Mutating a nanobody against GDP-mannose mannosyl hydrolase

A lone tryptophan, in a loop rich in charged residues, marks one edge of the site on the target, GDP-mannose mannosyl hydrolase from Nitrososphaerota. From there the site runs along a helix and onto neighboring strands.

Target sequence: MFEERRAVAAASALVEREGAVLLVKRGRMPARGKWSLPGGAVRWEEPIRNAVVREVLEETGVLIEVGQVLDVVDVFYREGGQLLYHYVVVCFAGKYLRGDLKPGSDAEDARWVQTNDLRNYDITPTAWKVITRVLGIKQ

Starting nanobody: EVQLVESGGGLVQAGGSLRLFCAASGFLYRYDLLAWLRQAPGKRREWVALIIGPDLKQYADSVKDRFTISRDNAKNTVSLQMNSLKPEDTAIYFCARLTATSPFLWGQGTQVTVSS

In silico complex, binder last:
Amino acid sequence: MFEERRAVAAASALVEREGAVLLVKRGRMPARGKWSLPGGAVRWEEPIRNAVVREVLEETGVLIEVGQVLDVVDVFYREGGQLLYHYVVVCFAGKYLRGDLKPGSDAEDARWVQTNDLRNYDITPTAWKVITRVLGIKQ
Amino acid sequence: EVQLVESGGGLVQAGGSLRLFCAASGFLYRYDLLAWLRQAPGKRREWVALIIGPDLKQYADSVKDRFTISRDNAKNTVSLQMNSLKPEDTAIYFCARLTATSPFLWGQGTQVTVSS
């Protein structure tokens, strides 16, 4: 009997502080070693806005207040031609409230990256599109 | 609609312990962020401890290893166990809730005074 695969709901946040964007370096597949917006999967019975606060806090130590929806993106990950993951990610604006960076959970590293330095980081394509559109960075 | 009521404050000698309680009068989602903040005279309100869900906890460096935040979902309460209290811990302590679906909410506070 085939079990029907379903996309996984997720949330991420674009968090700005003092001209910098909060990025996390993924410590696990998919896209291990690449930088992206902090976020992760929504848990059963978890409102999506609560999920993004939890994930940002777990991954970075930063507490945010959730703002408007900035984008909804699909993240596809394939290996050997087979689709292994499909995430539907709601990207939120996140207002910094408090916290020093303490990378944790699935994140290998977390950094405040100045907007002029963003292109020095190997950022996932979907995160890059959201960041550049929202911040008005031409490329 | 939802109210947060702090209790358990009082006067305690340095080195002593105190347990604060925060009761919510309405429904709390399992993943609501619950927190304790404090404000000493003449100081800004500062974060002390927070808890999301069953096991995500974070503490201010100044209280780490001395304070423990806990949540009792059956009683709809959050507590703060404060050990090895110092005069610097003297403050009004506030329970707070932050949820993505509601504005930031906190109670009226409970006074903790630590005497030398």

All structures and changes in binding here are predictions, not measurements. Residues are numbered sequentially along each chain, not by an antibody scheme. Each candidate is made from, and compared with, the best design so far, called the parent. Mutations are always in the binder.

Candidate 1 has L to P at position 33 in CDR1 and A to V at position 100 in CDR3. What follows, given that L33 rests against target L63 and A100 against target R49?

Result: The pair is predicted to impair binding, and no reliable pose emerges. Proline may distort the backbone, but either mutation could be responsible.

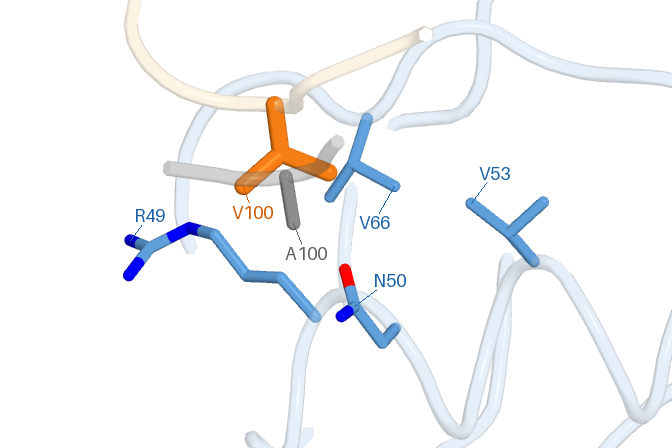
A to V at position 100, with the old side chain gray, the new one orange, and target R49, N50, V53 and V66 blue. Dashes in these pictures mark polar contacts in a single prediction; a bond that most other predictions lack is treated as absent in the text.

Candidate 2 carries only L to R at position 33. How does arginine fare where leucine meets target L63?

Result: It is predicted to impair binding. The pose is uncertain, but a long, charged side chain plausibly suits this nonpolar spot poorly.

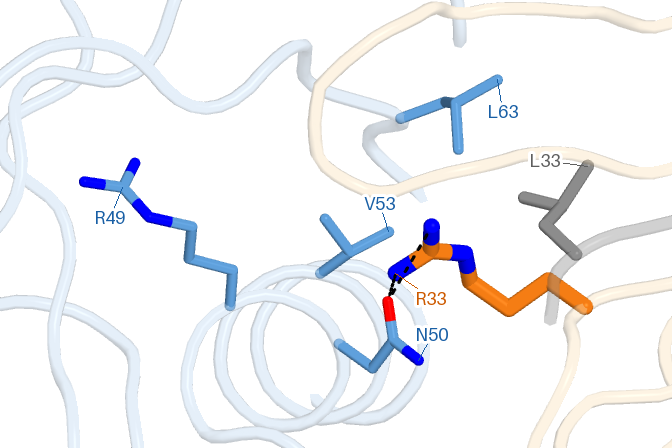
L to R at position 33, with target R49, N50, V53 and L63.

Candidate 3 combines Y to E at position 31 in CDR1 with L to V at position 50 in CDR2. Y31 lies against target R43 and E46, its backbone hydrogen-bonded to target N50, while L50 touches target L57. What happens?

Result: Predicted binding is impaired, with no dependable pose to inspect. Glutamate may be repelled by target E46, and valine may lack leucine's reach.

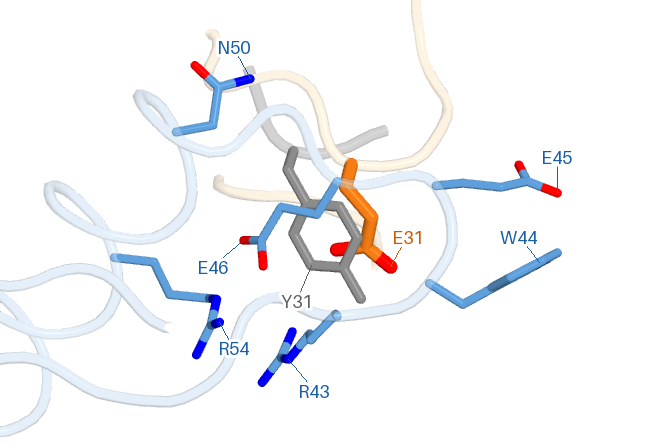
Y to E at position 31, with target R43, E45, E46 and N50.

Candidate 4 has Y to L at position 31, removing the ring beside target R43 and E46, and L to P at position 98, where CDR3 grazes target L63 and I64. What is the effect?

Result: These mutations are predicted to impair binding. The binder cannot be placed with confidence, so contacts offer no explanation.

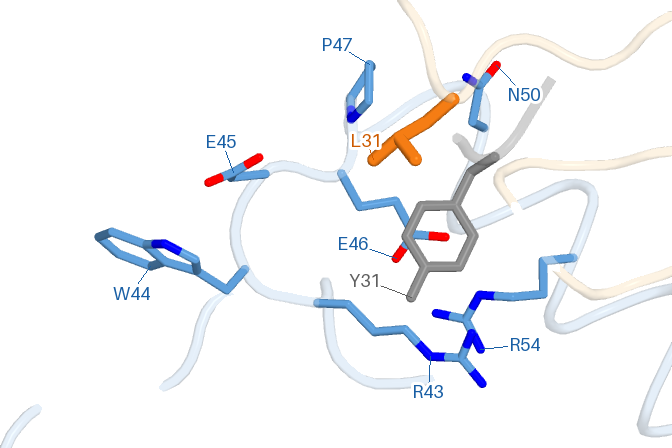
Y to L at position 31, with target R43, E46 and N50.

Candidate 5 joins Y to P at position 31 with L to R at position 33. What comes of replacing the residues that meet target R43, E46, N50 and L63?

Result: The combination is predicted to impair binding and leaves the pose unresolved. The arginine, already unfavorable alone, could account for this. The starting design remains the parent.

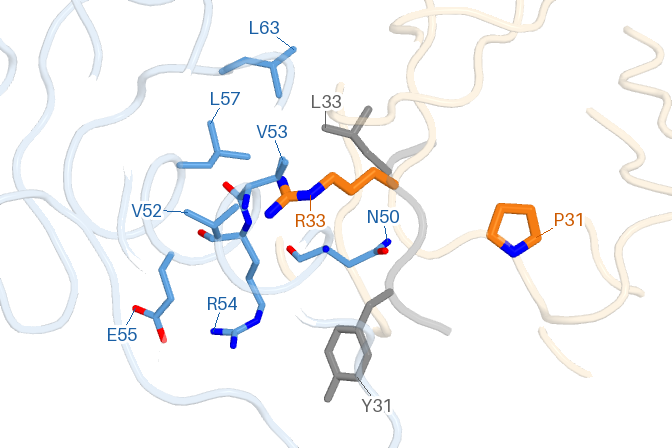
Y to P at position 31 and L to R at position 33, laid onto the parent's pose, with target N50, V53 and L63.

Candidate 6 has I to Y at position 52 in CDR2. How does a larger side chain fare where isoleucine leans on R54 and L57 of the target helix?

Result: Tyrosine is predicted to improve binding, and this becomes the parent. Y52 lies against target N50 and R54 and hydrogen-bonds to target E46, suggesting that the ring covers the helix while the hydroxyl reaches a polar partner. Binder Y29 gains a hydrogen bond to the target E45 backbone, while binder D32 loses its bond to target N50.

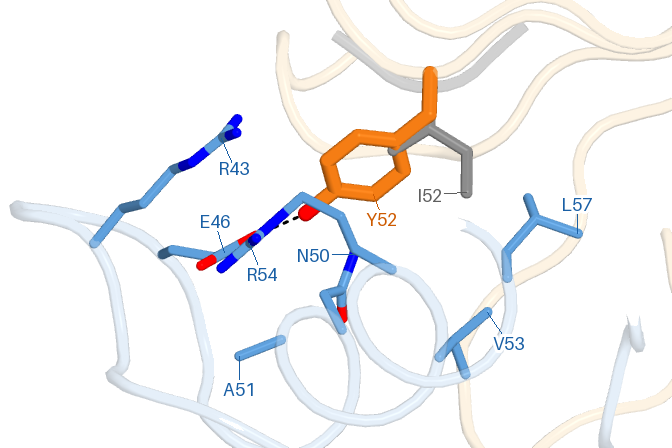
I to Y at position 52, with target E46, N50 and R54.

Candidate 7 has L to A at position 98, where leucine now brushes target L63 and L97. What does shortening it do?

Result: It is predicted to impair binding. Alanine makes no lasting target contact, although binder F104 settles against target L63. Leucine may fill space or support CDR3 in ways its light contacts do not reveal.

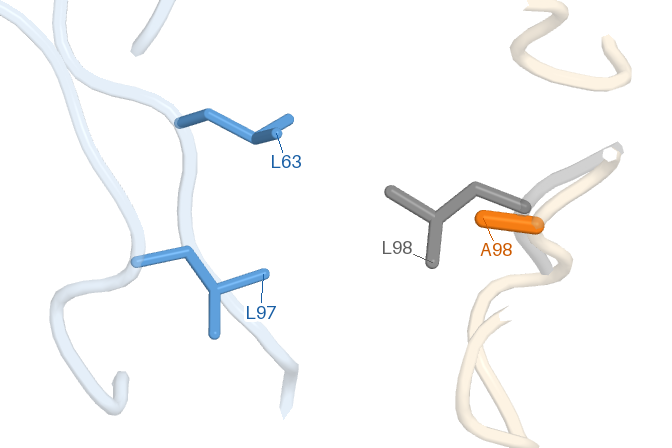
L to A at position 98, with target L63 and L97.

Candidate 8 pairs A to D at position 100 with P to K at position 103, both in CDR3. A100 touches target R49, and P103 has no consistent partner. What is the outcome?

Result: Together they are predicted to improve binding, and both are carried forward. Binder D100 only grazes target R49, as K103 does target E65. Binder L50 gains contact with target L63, and binder Q58 hydrogen-bonds to target R98. Complementary charges may help, but the contributions cannot be separated here.

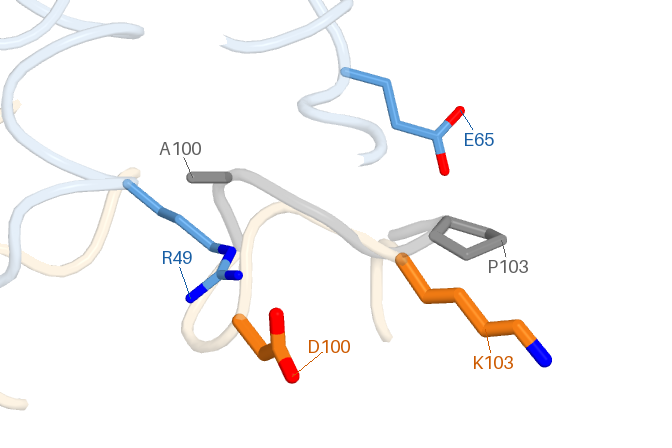
A to D at position 100 and P to K at position 103, with the old binder laid onto the new pose beside target R49 and E65.

Candidate 9 has T to S at position 101. This CDR3 threonine contacts target R49, V53 and V66, bonding backbone to backbone with the last. Does its methyl group matter?

Result: Predicted binding is essentially unchanged, and the parent stays. Serine holds no steady contact, but binder D100 now meets target P47, which may compensate.

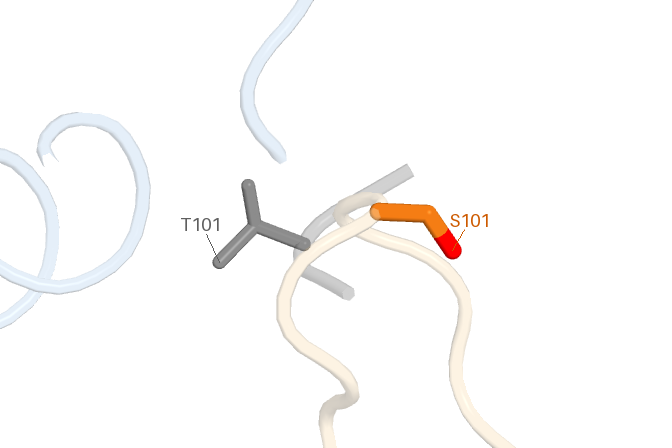
T to S at position 101, with the old binder laid onto the new pose and no target residue close enough to draw.

Candidate 10 has L to G at position 33 and Y to A at position 52. L33 skims target V53, L57 and L63, while Y52 covers the helix and bonds to target E46 and the target N50 backbone. How do smaller residues fare?

Result: They are predicted to impair binding severely, with no trustworthy pose. Lost packing and hydrogen bonds are a likely cause, and glycine may also loosen CDR1.

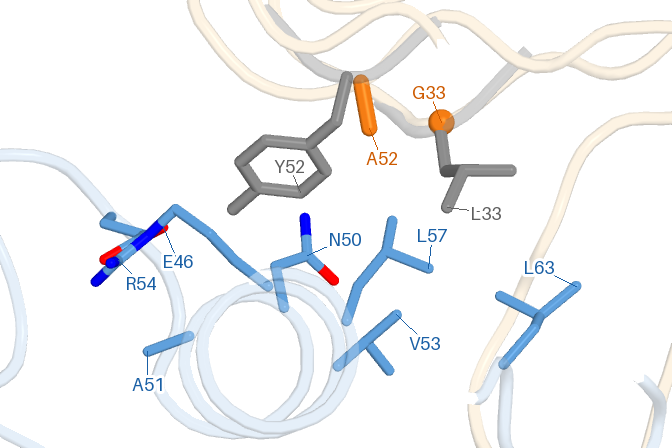
Y to A at position 52 and L to G at position 33, laid onto the parent's pose, with target E46, N50, R54 and L63.

Candidate 11 has R to K at position 30, where CDR1 brushes target E45, and Y to I at position 52, where tyrosine engages target E46, N50 and R54. What changes?

Result: This pair is predicted to impair binding. K30 has no stable partner, I52 keeps only target R54, and binder Y29 and Y31 lose contacts with the target loop. Given candidate 6, losing tyrosine is the likelier cause.

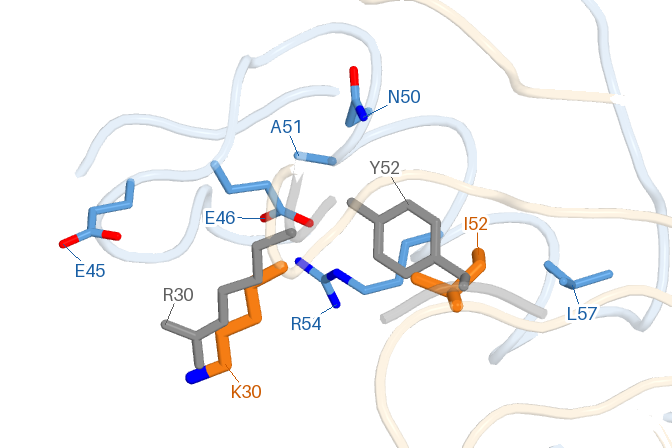
Y to I at position 52 and R to K at position 30, with target E45, E46, N50 and R54.

Candidate 12 has L to V at position 33, beside target V53, L57 and L63, and Y to F at position 52, where tyrosine bonds to target E46 and N50. How does it compare?

Result: A large loss of binding is predicted, and the pose is unreliable. The tyrosine hydroxyl may be important, though valine could share the blame.

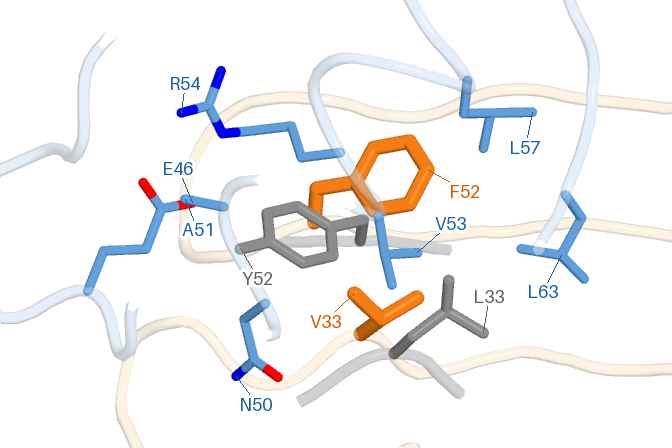
Y to F at position 52 and L to V at position 33, with target E46, N50, R54 and L63.

Candidate 13 has Y to L at position 31 and, in CDR2, Q to F at position 58. Y31 lies along target R43, E45 and E46, and Q58 hydrogen-bonds to target R98. What do nonpolar replacements do?

Result: They are predicted to impair binding greatly. L31 retains only target E46, and F58 meets target L57 instead of R98. Binder Y29 and Y52 also lose bonds to the target backbone. Nonpolar contact apparently cannot replace what is lost.

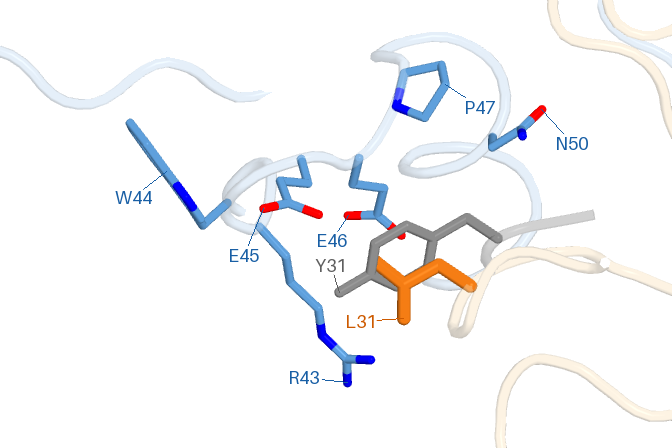
Y to L at position 31, with target R43, E45, E46 and N50.

Candidate 14 has S to G at position 102 in CDR3. What follows from removing a side chain where the binder lightly touches target E65 and V66?

Result: The mutation is predicted to improve binding and is kept. G102 forms a backbone-to-backbone hydrogen bond with target V66. Binder F104 gains packing and a backbone hydrogen bond to target E65, and binder L98 meets target N50, though binder Y29 releases the target loop. Glycine's flexibility probably lets CDR3 fit closer to the strand.

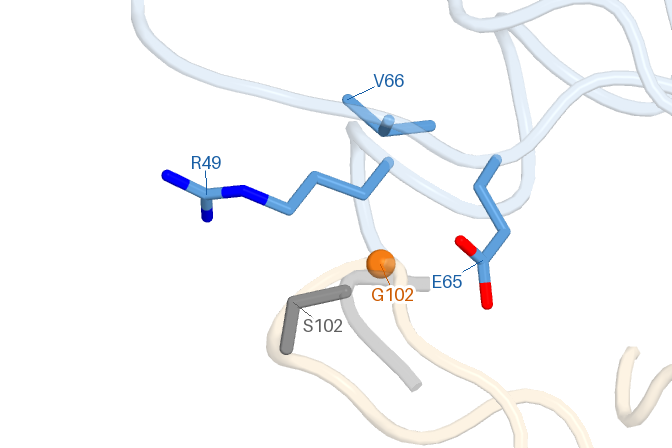
S to G at position 102, with target R49, E65 and V66.

Candidate 15 has Y to R at position 31, facing target R43, E45 and E46, and F to H at position 104, where CDR3 covers target L63, E65 and L97. How do more polar residues fare?

Result: Predicted binding is sharply impaired. R31 bonds to the target W44 backbone but brings positive charge near target R43, and H104 keeps only target L97. Repulsion and lost packing may both contribute.

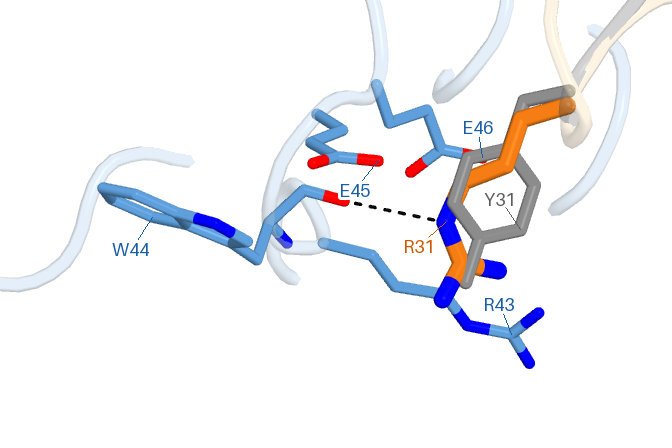
Y to R at position 31, with target R43, W44, E45 and E46.

Candidate 16 has L to F at position 34, a CDR1 residue without steady target contact, and Q to D at position 58, the hydrogen-bond partner of target R98. What is the effect?

Result: The pair is predicted to improve binding, giving a new parent. D58 forms a salt bridge with target R98, while binder L56 loses contact with target L57. The charge pairing is the likely reason, although F34, still without a partner, could act indirectly.

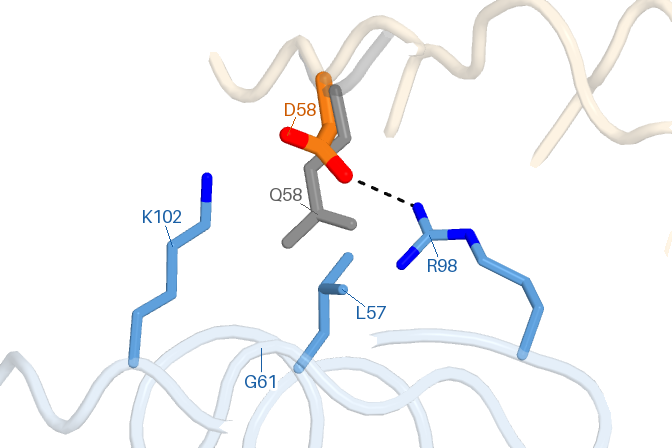
Q to D at position 58, with target L57, R98 and K102.

Candidate 17 has K to P at position 103, where lysine now rests against target E65. What does restoring proline do?

Result: The reversal is predicted to impair binding. P103 only skims target E65 and V66, binder G102 loses its bond to target V66, and binder F104 loses packing against target E65. Proline lacks the complementary charge and may restrict the backbone.

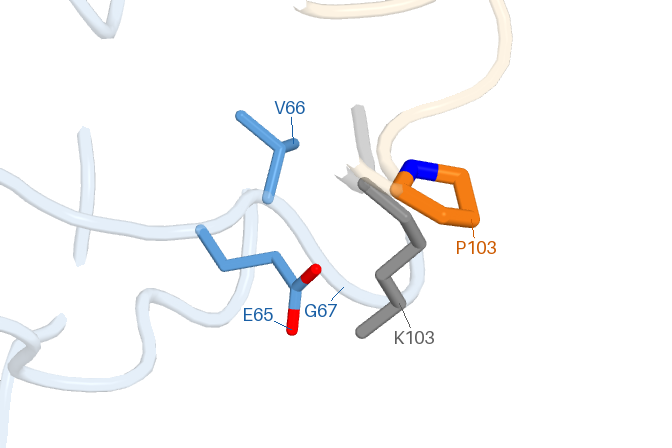
K to P at position 103, with target E65, V66 and G67.

Candidate 18 combines Y to I at position 52 with K to P at position 103. What happens when the partners of target E46, N50, R54 and E65 change together?

Result: The combination is predicted to impair binding heavily. I52 keeps only target R54, and P103 grazes target E65. Binder G102 loses its backbone bond, and binder F104 leaves target L63 and L97. New contacts with target V53 and R49 apparently cannot offset losses on both helix and strands.

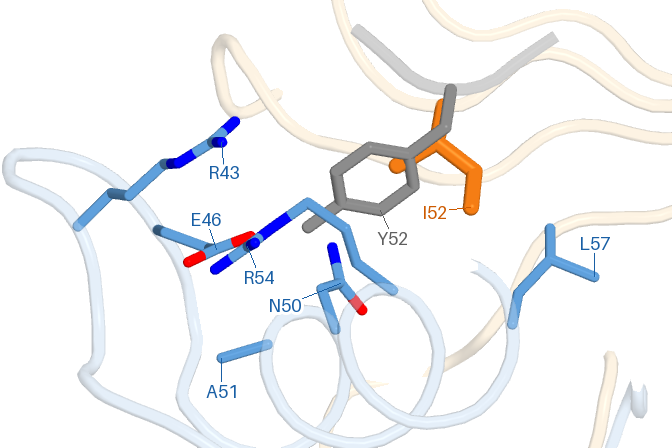
Y to I at position 52, with target E46, N50 and R54.

Candidate 16 is the best design overall, with a confidently modelled interface and far better predicted binding than the start. Its new residues are F34, Y52, D58, D100, G102 and K103.

Final sequence: EVQLVESGGGLVQAGGSLRLFCAASGFLYRYDLFAWLRQAPGKRREWVALIYGPDLKDYADSVKDRFTISRDNAKNTVSLQMNSLKPEDTAIYFCARLTDTGKFLWGQGTQVTVSS

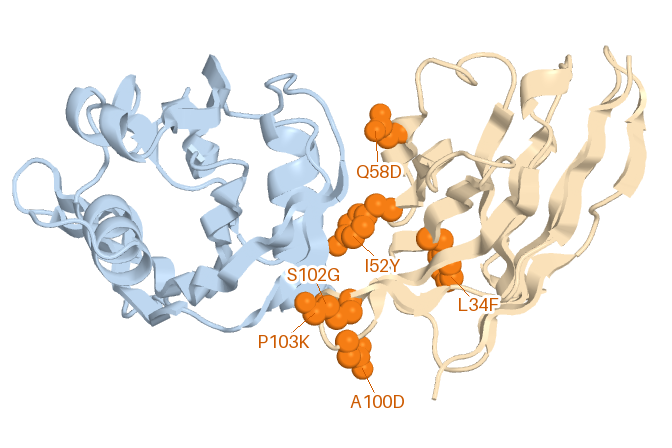
The whole final complex, with the target pale blue, the binder pale orange and the side chains that differ from the start as orange spheres.

The predictions favor a binder that holds the target's charged loop, helix and strands together. Tyrosine suits binder position 31, against target R43 and E46, and position 52, where it offers both a ring and hydrogen bonds. An acidic residue at 58 appears to suit target R98. Along the strand, glycine at 102 allows backbone pairing with target V66, and lysine at 103 complements target E65. Binder W47, L50, L98 and F104 supply bulky nonpolar cover for the patch formed by target V53, L57, L63 and L97.

The predictions disfavor arginine at binder position 33, isoleucine at 52, alanine at 98 and proline at 103. Every candidate that replaces binder Y31, L50 or F104 also has poorer predicted binding, but those mutations always come with another, so their individual costs remain uncertain.